Substitutions in a minibinder against N-(5'-phosphoribosyl)anthranilate isomerase

The target is a bacterial N-(5'-phosphoribosyl)anthranilate isomerase.

Target sequence: MTRVKICGVRTPEDAADAVGAGADAVGVILAPAPRRIALGEVTAIRRAFPALLPLVGVFVDPSAQEVRSALEAGVGVLQFSGLESPQFCASFGRPFIKVLHVGERAPDLEDVRRYGAGLITFDTASAQRGGMGRTFAWSEIEPLRKIGAFCVAGGLSPENVGEAVRRLHPFAVDVSSGVEREGRKDRELMRAFVRAVRESDAAA

Starting binder sequence: MSTREHAEELVDIMVELYREEGLSQETLFRRSSNDLFLHYHASGDTSLTEEEVEELVEEYFKKFQELIKQ

Predicted complex (target, then binder):
Amino acid sequence: MTRVKICGVRTPEDAADAVGAGADAVGVILAPAPRRIALGEVTAIRRAFPALLPLVGVFVDPSAQEVRSALEAGVGVLQFSGLESPQFCASFGRPFIKVLHVGERAPDLEDVRRYGAGLITFDTASAQRGGMGRTFAWSEIEPLRKIGAFCVAGGLSPENVGEAVRRLHPFAVDVSSGVEREGRKDRELMRAFVRAVRESDAAA
Amino acid sequence: MSTREHAEELVDIMVELYREEGLSQETLFRRSSNDLFLHYHASGDTSLTEEEVEELVEEYFKKFQELIKQ
């Protein structure tokens, strides 16, 4: 079964809609980015958030204090999208996700192994911008399924996620802008995204 | 914390959620299974295979079911 993470959630209402659509995890952006939220909003989301569902805090090269403050606000899983060392990621004693960006080259197996204490997410957005196309980027990470579980992010949408599931058999798929309309989470796009994932799992 | 230790904590958490919050057994199974697999993959635990984690899910859910019958 492929899990669905809906990322870039900014309000308790959007979090509830993501959960109602069938998301298996919700991500909040704590790095400098358009979807960044304050810790008070993390606490507001946490207060209404379902038990036993991951609330993921997303960082880019944070300080240790920033991570600790997010944990106090209610984040349960850490996602590191920058140049954080394996030692830094592991230092908080919490489950973590490490994002590795897929560029013009195949993913670096040494980096995959260095972050073996965490769950790897391959972000394919950079490969798309480099003219390689999503299909080529996916072909580069497909063999890595035999080495370990991983997640896939970058440019996913209701229209393309079914192919990602069938080709990659990921632990999870991670979507942000692909379920938004005019920069806001859209309930029907979130439902369509989850449905496409579930249908692809059933066809396998 | 090891995957087995985390699974033992989940049993007690599920009993509490079942009795005090009224969550269904189906919801508890689905969410606890996902939580355990995330912990397994995201904590660097190499003491179990993925298949053994699947067996552990069945084991702890049976313990939960026995406890709520009391």

All structures and binding outcomes here are computed predictions, with no experimental backing.

(1) R30->Y replaces an arginine in the binder's second helix that makes no steady contact with the target. The predicted verdict is a large loss. The variant cannot be placed on the target with confidence, a result that the contacts of R30 do not explain. The starting sequence remains the working design.

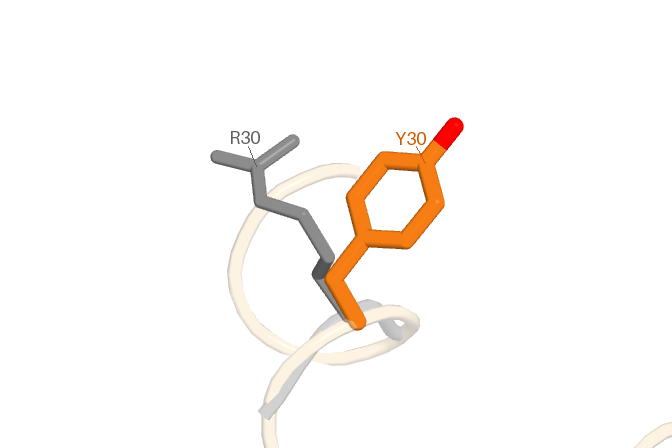
R30->Y overlaid on the earlier pose, with the old side chain gray and the new one orange; target residues, blue in close-ups, are too distant to appear. These views use one predicted model apiece and draw its polar contacts as dashes; some don't hold up in repeat predictions, and the text doesn't count them.

(2) H41->Y changes a second-helix histidine that rests against target A149 and F171. Introduced into the binder, it gives a predicted affinity that is conserved. Tyrosine keeps these contacts and also reaches target L119, so this nonpolar patch appears to accept either ring. H41 is retained.

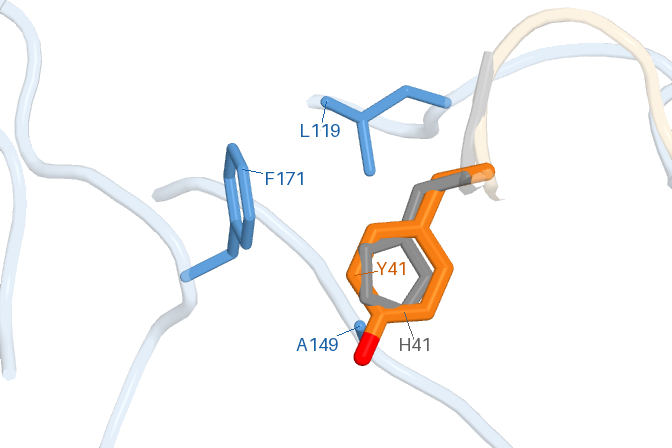
H41->Y with target L119, A149 and F171.

(3) L28->I + N34->Q alters two second-helix residues: L28 grazes target L52, and N34 hydrogen-bonds to target R3. Predicted binding deteriorates sharply versus the working design. No reliable binding mode emerges. The longer glutamine may misplace the hydrogen bond, or the beta-branched isoleucine may suit the helix poorly, but the effects cannot be separated. Neither substitution is kept.

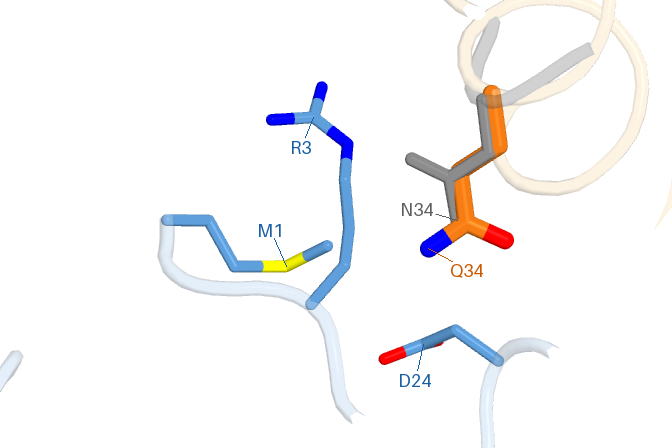
N34->Q overlaid on the earlier pose, with target M1, R3 and D24.

(4) L23->M falls in the loop between the binder's first two helices, where leucine has no lasting target contact. With this substitution, the modelled association seems to improve. Methionine only brushes target A51. Its flexible side chain may settle more easily at the interface edge, although so light a contact is an incomplete explanation. M23 enters the working design.

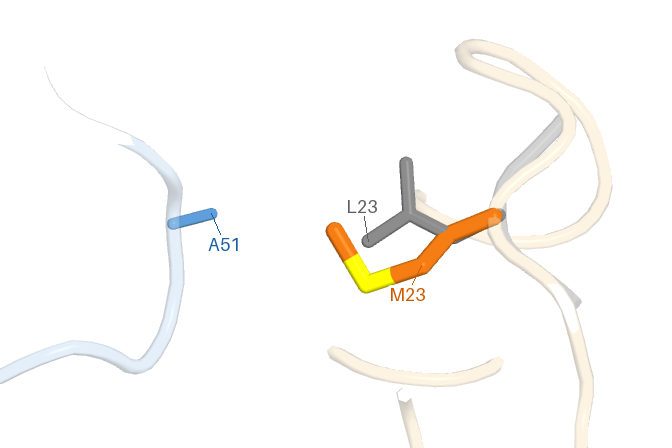
L23->M with target A51.

(5) R30->Y is now made in the M23 background, where R30 lies against target M1 and forms a salt bridge with target D24, close to the like-charged target R198. The computed verdict is neutral. Tyrosine keeps the M1 contact and hydrogen-bonds to D24, so relief of repulsion may offset the lost salt bridge. Elsewhere, binder H41 gains target L119, while binder L17 and R31 lose contacts with target P50 or A51. The contrast with variant 1 suggests that background matters. R30 stays.

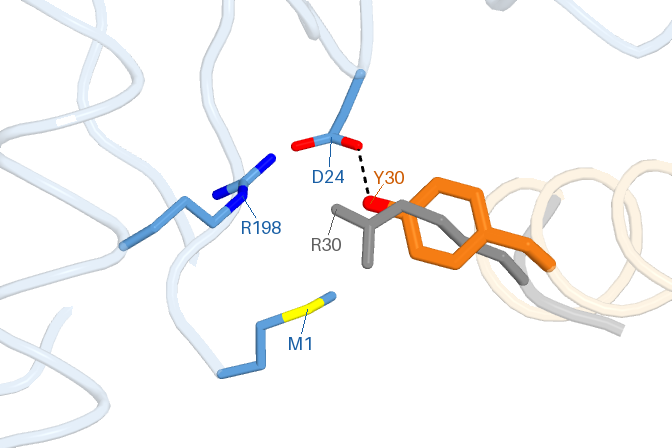
R30->Y with target M1, D24 and R198.

(6) E50->Y replaces a third-helix glutamate with no persistent target contact. The resulting affinity is predicted to be compromised. Tyrosine does reach target A149, so an added contact need not help. The ring may crowd a patch already served by binder H41, though the contacts do not establish this. E50 is retained.

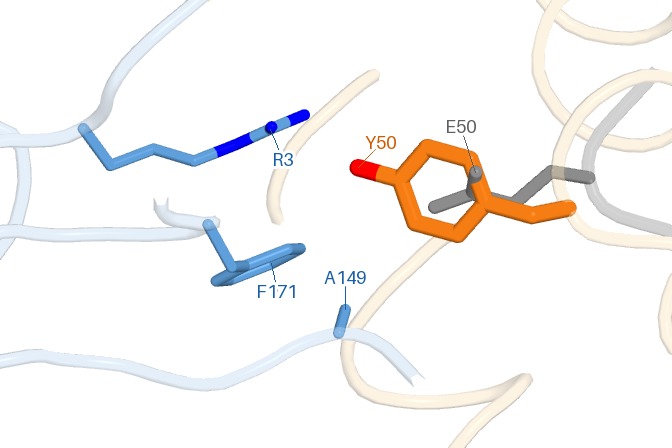
E50->Y with target R3, A149 and F171.

(7) R31->Y + F37->W changes two second-helix residues. R31 lies against target P50 and L52 and hydrogen-bonds to the backbone of target A51, while F37 contacts target F171. Predicted binding improves over the working design. Y31 gives up the hydrogen bond but spans target P50, L52 and L53, and W37 meets F171 with a larger ring. Binder M23 gains target P50, and binder L17 loses target A51. Broader nonpolar packing is a plausible cause, but this variant alone cannot apportion the credit. Both substitutions are carried forward.

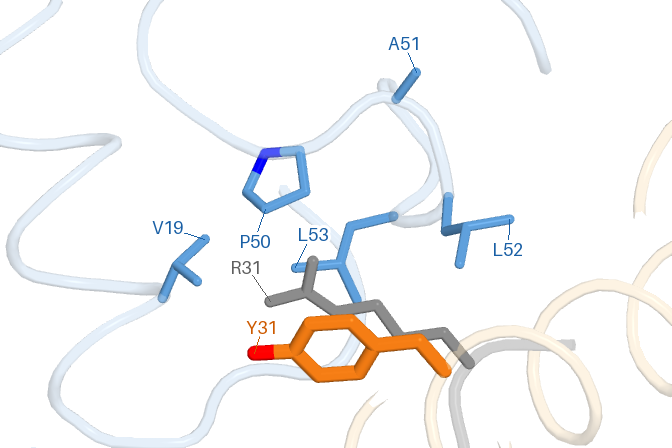
R31->Y with target V19, P50, A51, L52 and L53.

(8) I13->V shortens a first-helix side chain that contacts target L52. With valine, the modelled association seems to hold. V13 still meets L52, as binder L10 and M14 now do, and binder L17 reaches target P50. These neighbors may compensate for the missing methyl group. The working design keeps I13.

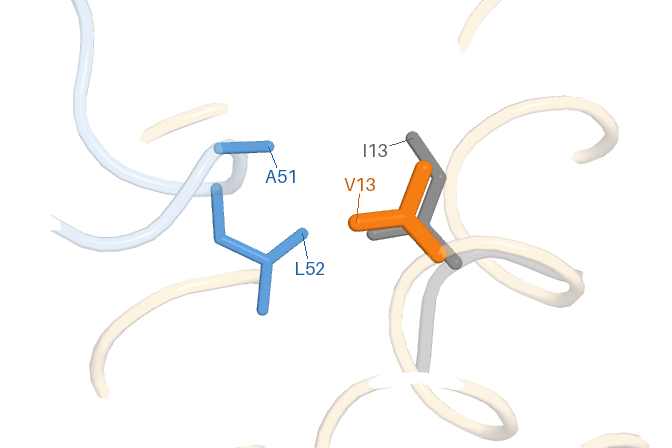
I13->V with target A51 and L52.

(9) Y31->R restores arginine in place of the tyrosine covering target P50, L52 and L53, leaving W37 in place. The predicted verdict is neutral. Arginine retains P50 and L52. Binder L17 regains target A51, binder M23 loses P50, and binder N34 moves its hydrogen bond from the backbone to the side chain of target D24. Since the tyrosine appears dispensable, W37 probably supplies most of the gain in variant 7. Y31 nevertheless stays.

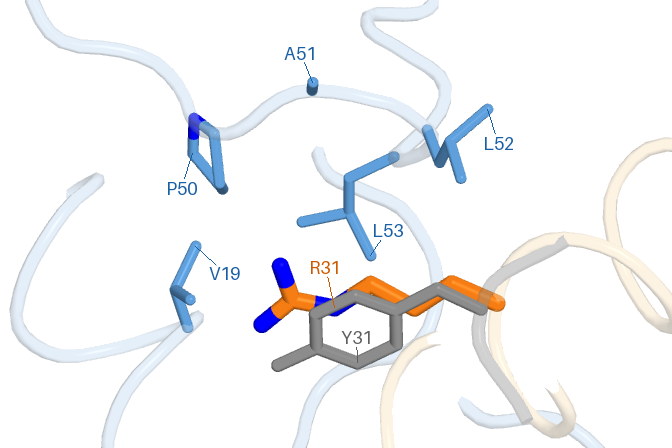
Y31->R with target V19, P50, A51, L52 and L53.

(10) H41->Y is repeated, with the histidine now contacting target L119, A149 and F171. In this binder, the computed affinity is conserved. Tyrosine covers the same residues, which probably explains the tie. Adjustments elsewhere, including a salt bridge from binder R30 to target D24 and contact between binder M14 and target L52, bring no net benefit. H41 remains.

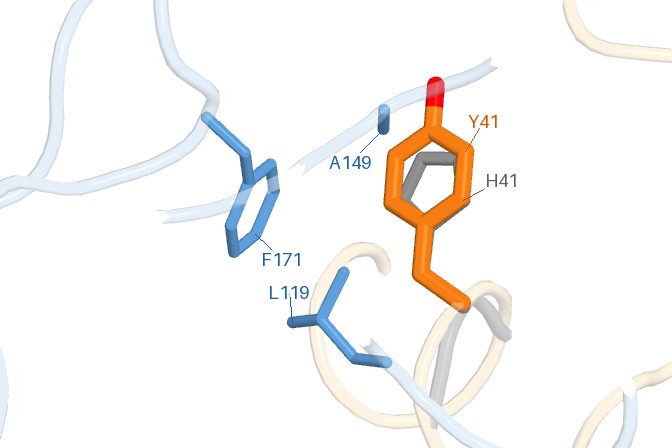
H41->Y with target L119, A149 and F171.

(11) D35->N exchanges a second-helix carboxylate, only lightly in contact with target L52 and P54, for an amide. Predicted binding improves greatly over the working design. N35 hydrogen-bonds to the backbone of L52. Binder L10 and M14 also close onto L52 and binder L17 onto target P50, while binder N34 loses its bond to the target D24 backbone. The likely reason is that asparagine can donate a hydrogen bond, as charged aspartate cannot, and avoids burying a charge against a nonpolar loop. N35 joins the working design.

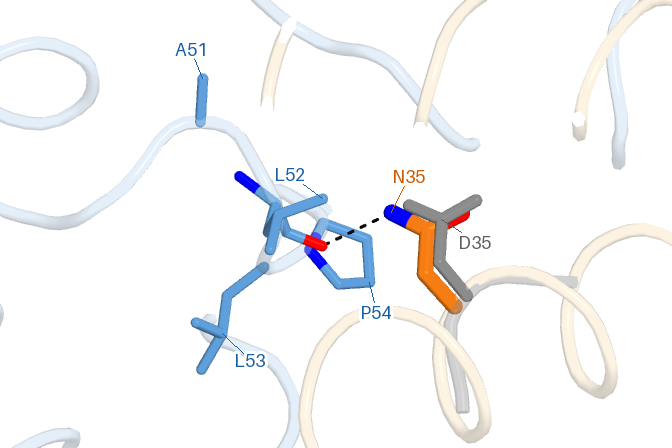
D35->N with target A51, L52, L53 and P54.

(12) H41->L removes the ring that sits against target L119, A149 and F171. With leucine, the modelled association seems to hold. The same contacts persist. Together with the tyrosine variants, this suggests that the patch accepts varied bulky side chains and does not require aromaticity. H41 is kept.

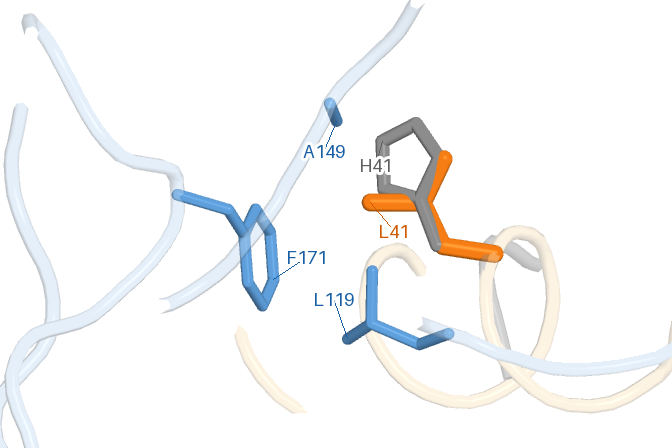
H41->L with target L119, A149 and F171.

(13) N35->G removes the side chain that hydrogen-bonds to the backbone of target L52. The computed verdict is a loss. Glycine scarcely reaches L52, binder S32 loses that residue, and binder L17 loses target P50, although binder Y31 regains it. Glycine is also uncharged, so the advantage of asparagine probably goes beyond removing a charge; the missing hydrogen bond and a more flexible helix could both contribute here. N35 stays.

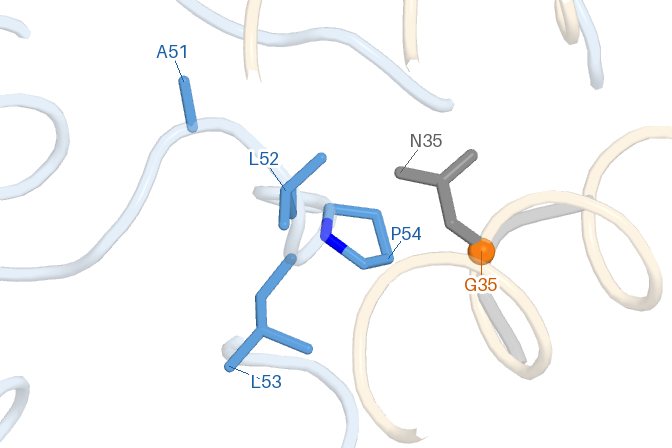
N35->G with target A51, L52, L53 and P54.

(14) L38->K replaces a second-helix leucine seated against target P54 and F171. Introduced into the binder, it gives a predicted affinity that is severely compromised. The model finds no dependable arrangement of the complex. Lysine would probably bury a charge in a hydrophobic part of the interface. L38 is retained.

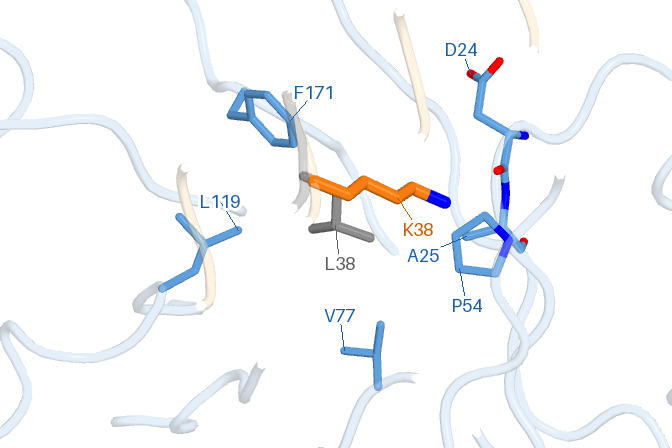
L38->K overlaid on the earlier pose, with target D24, A25, P54, V77, L119 and F171.

(15) L17->S + A42->R affects two binder helices. L17, in the first, contacts target P50 and L52; A42, in the second, rests on target P95 and shares a backbone-to-backbone hydrogen bond with target F96. Predicted binding deteriorates sharply versus the working design. The binder's placement becomes uncertain. Serine may forfeit nonpolar packing, and arginine may be too large where the backbones meet, but neither is tested alone. Both are discarded.

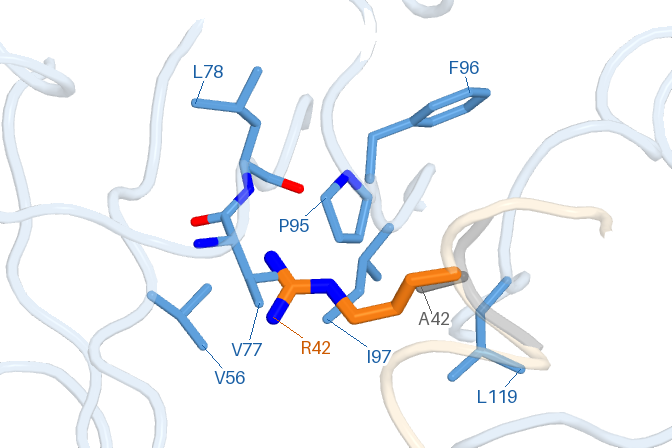
A42->R overlaid on the earlier pose, with target V56, V77, L78, P95, F96, I97 and L119.

(16) S32->T adds a methyl group to a second-helix serine that contacts target L52. With threonine, the modelled association seems to hold. The L52 contact becomes marginal, suggesting that it contributes little. The working design keeps S32.

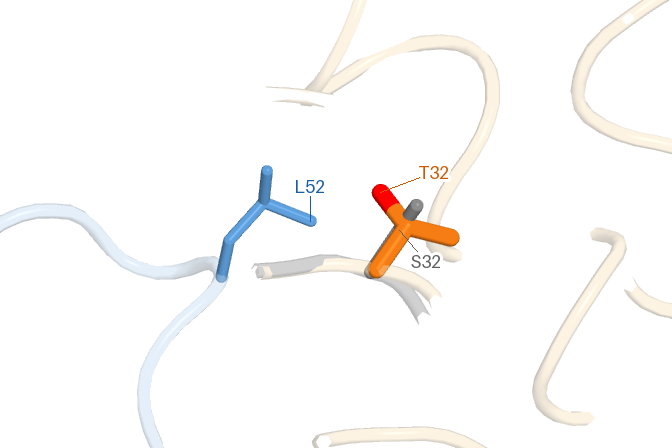
S32->T with target L52.

(17) M23->F + S32->V changes the loop methionine resting on target P50 and the serine beside target L52. The predicted verdict is neutral. F23 keeps the P50 contact, which binder Y31 also makes, while V32 only skims L52. Both positions appear tolerant, although opposing effects could cancel. Neither substitution is adopted.

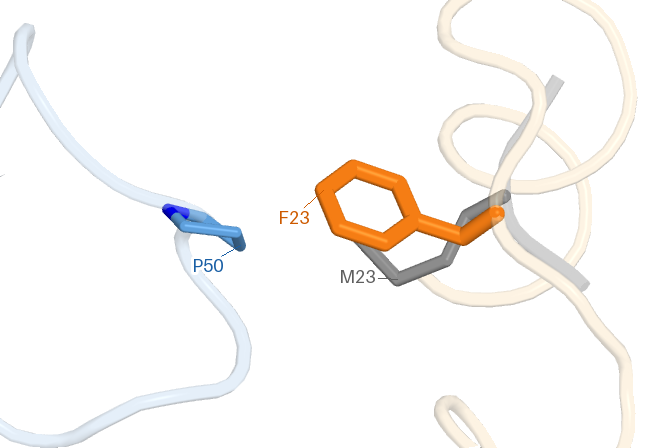
M23->F with target P50.

(18) I13->H replaces the first-helix isoleucine, now in contact with target A51 and L52. The computed affinity is conserved. Histidine keeps A51 but loses L52, which other binder side chains probably cover well enough. I13 remains.

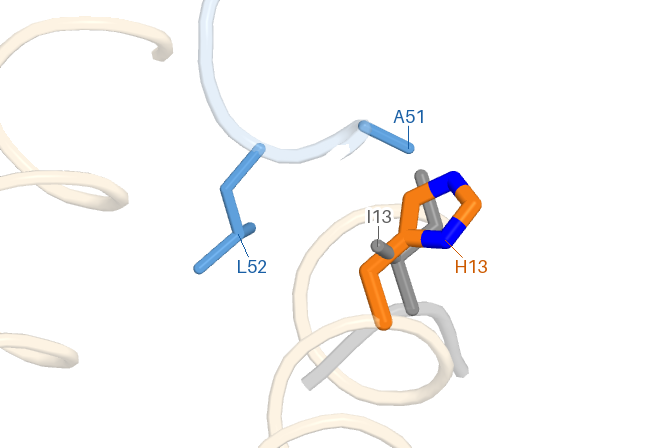
I13->H with target A51 and L52.

The best design overall is variant 11, which carries L23->M + R31->Y + D35->N + F37->W and is predicted to bind far better than the starting design, with a confidently modelled interface.

Final binder sequence: MSTREHAEELVDIMVELYREEGMSQETLFRYSSNNLWLHYHASGDTSLTEEEVEELVEEYFKKFQELIKQ

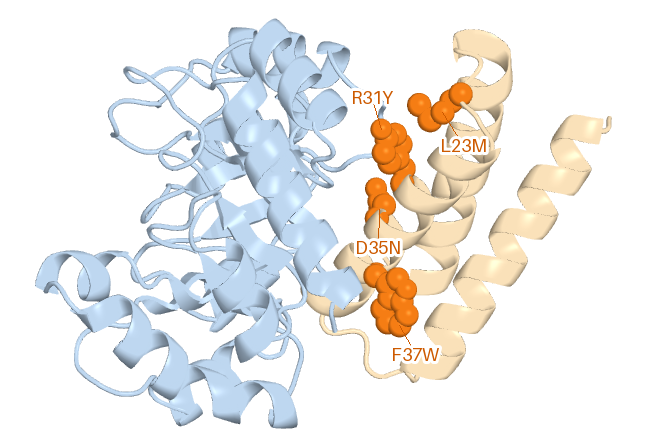
The final complex, with the target pale blue, the binder pale orange and the side chains that differ from the start as orange spheres.

The predictions favor a binder that surrounds the target loop from P50 to P54, especially L52, with nonpolar side chains, supplied here by binder L10, I13, M14, L17, M23 and Y31. At binder position 35 they favor asparagine, which hydrogen-bonds to that loop's backbone, over aspartate or glycine. Beside target F171 they favor a hydrophobic residue at binder position 38 and, by inference, tryptophan at 37. Binder N34 bonds to target R3 and D24, and binder A42 and G44 make backbone hydrogen bonds with target F96 and A117. Preserving these is prudent, although none is tested alone.

Binder position 41 accepts histidine, tyrosine or leucine, and positions 13, 31 and 32 also allow some variation, while methionine at 23 is preferred to leucine. The predictions argue against lysine at 38, tyrosine at 50, and the pairs L28->I + N34->Q and L17->S + A42->R. Tyrosine at 30 is neutral at best and strongly unfavorable in the starting background.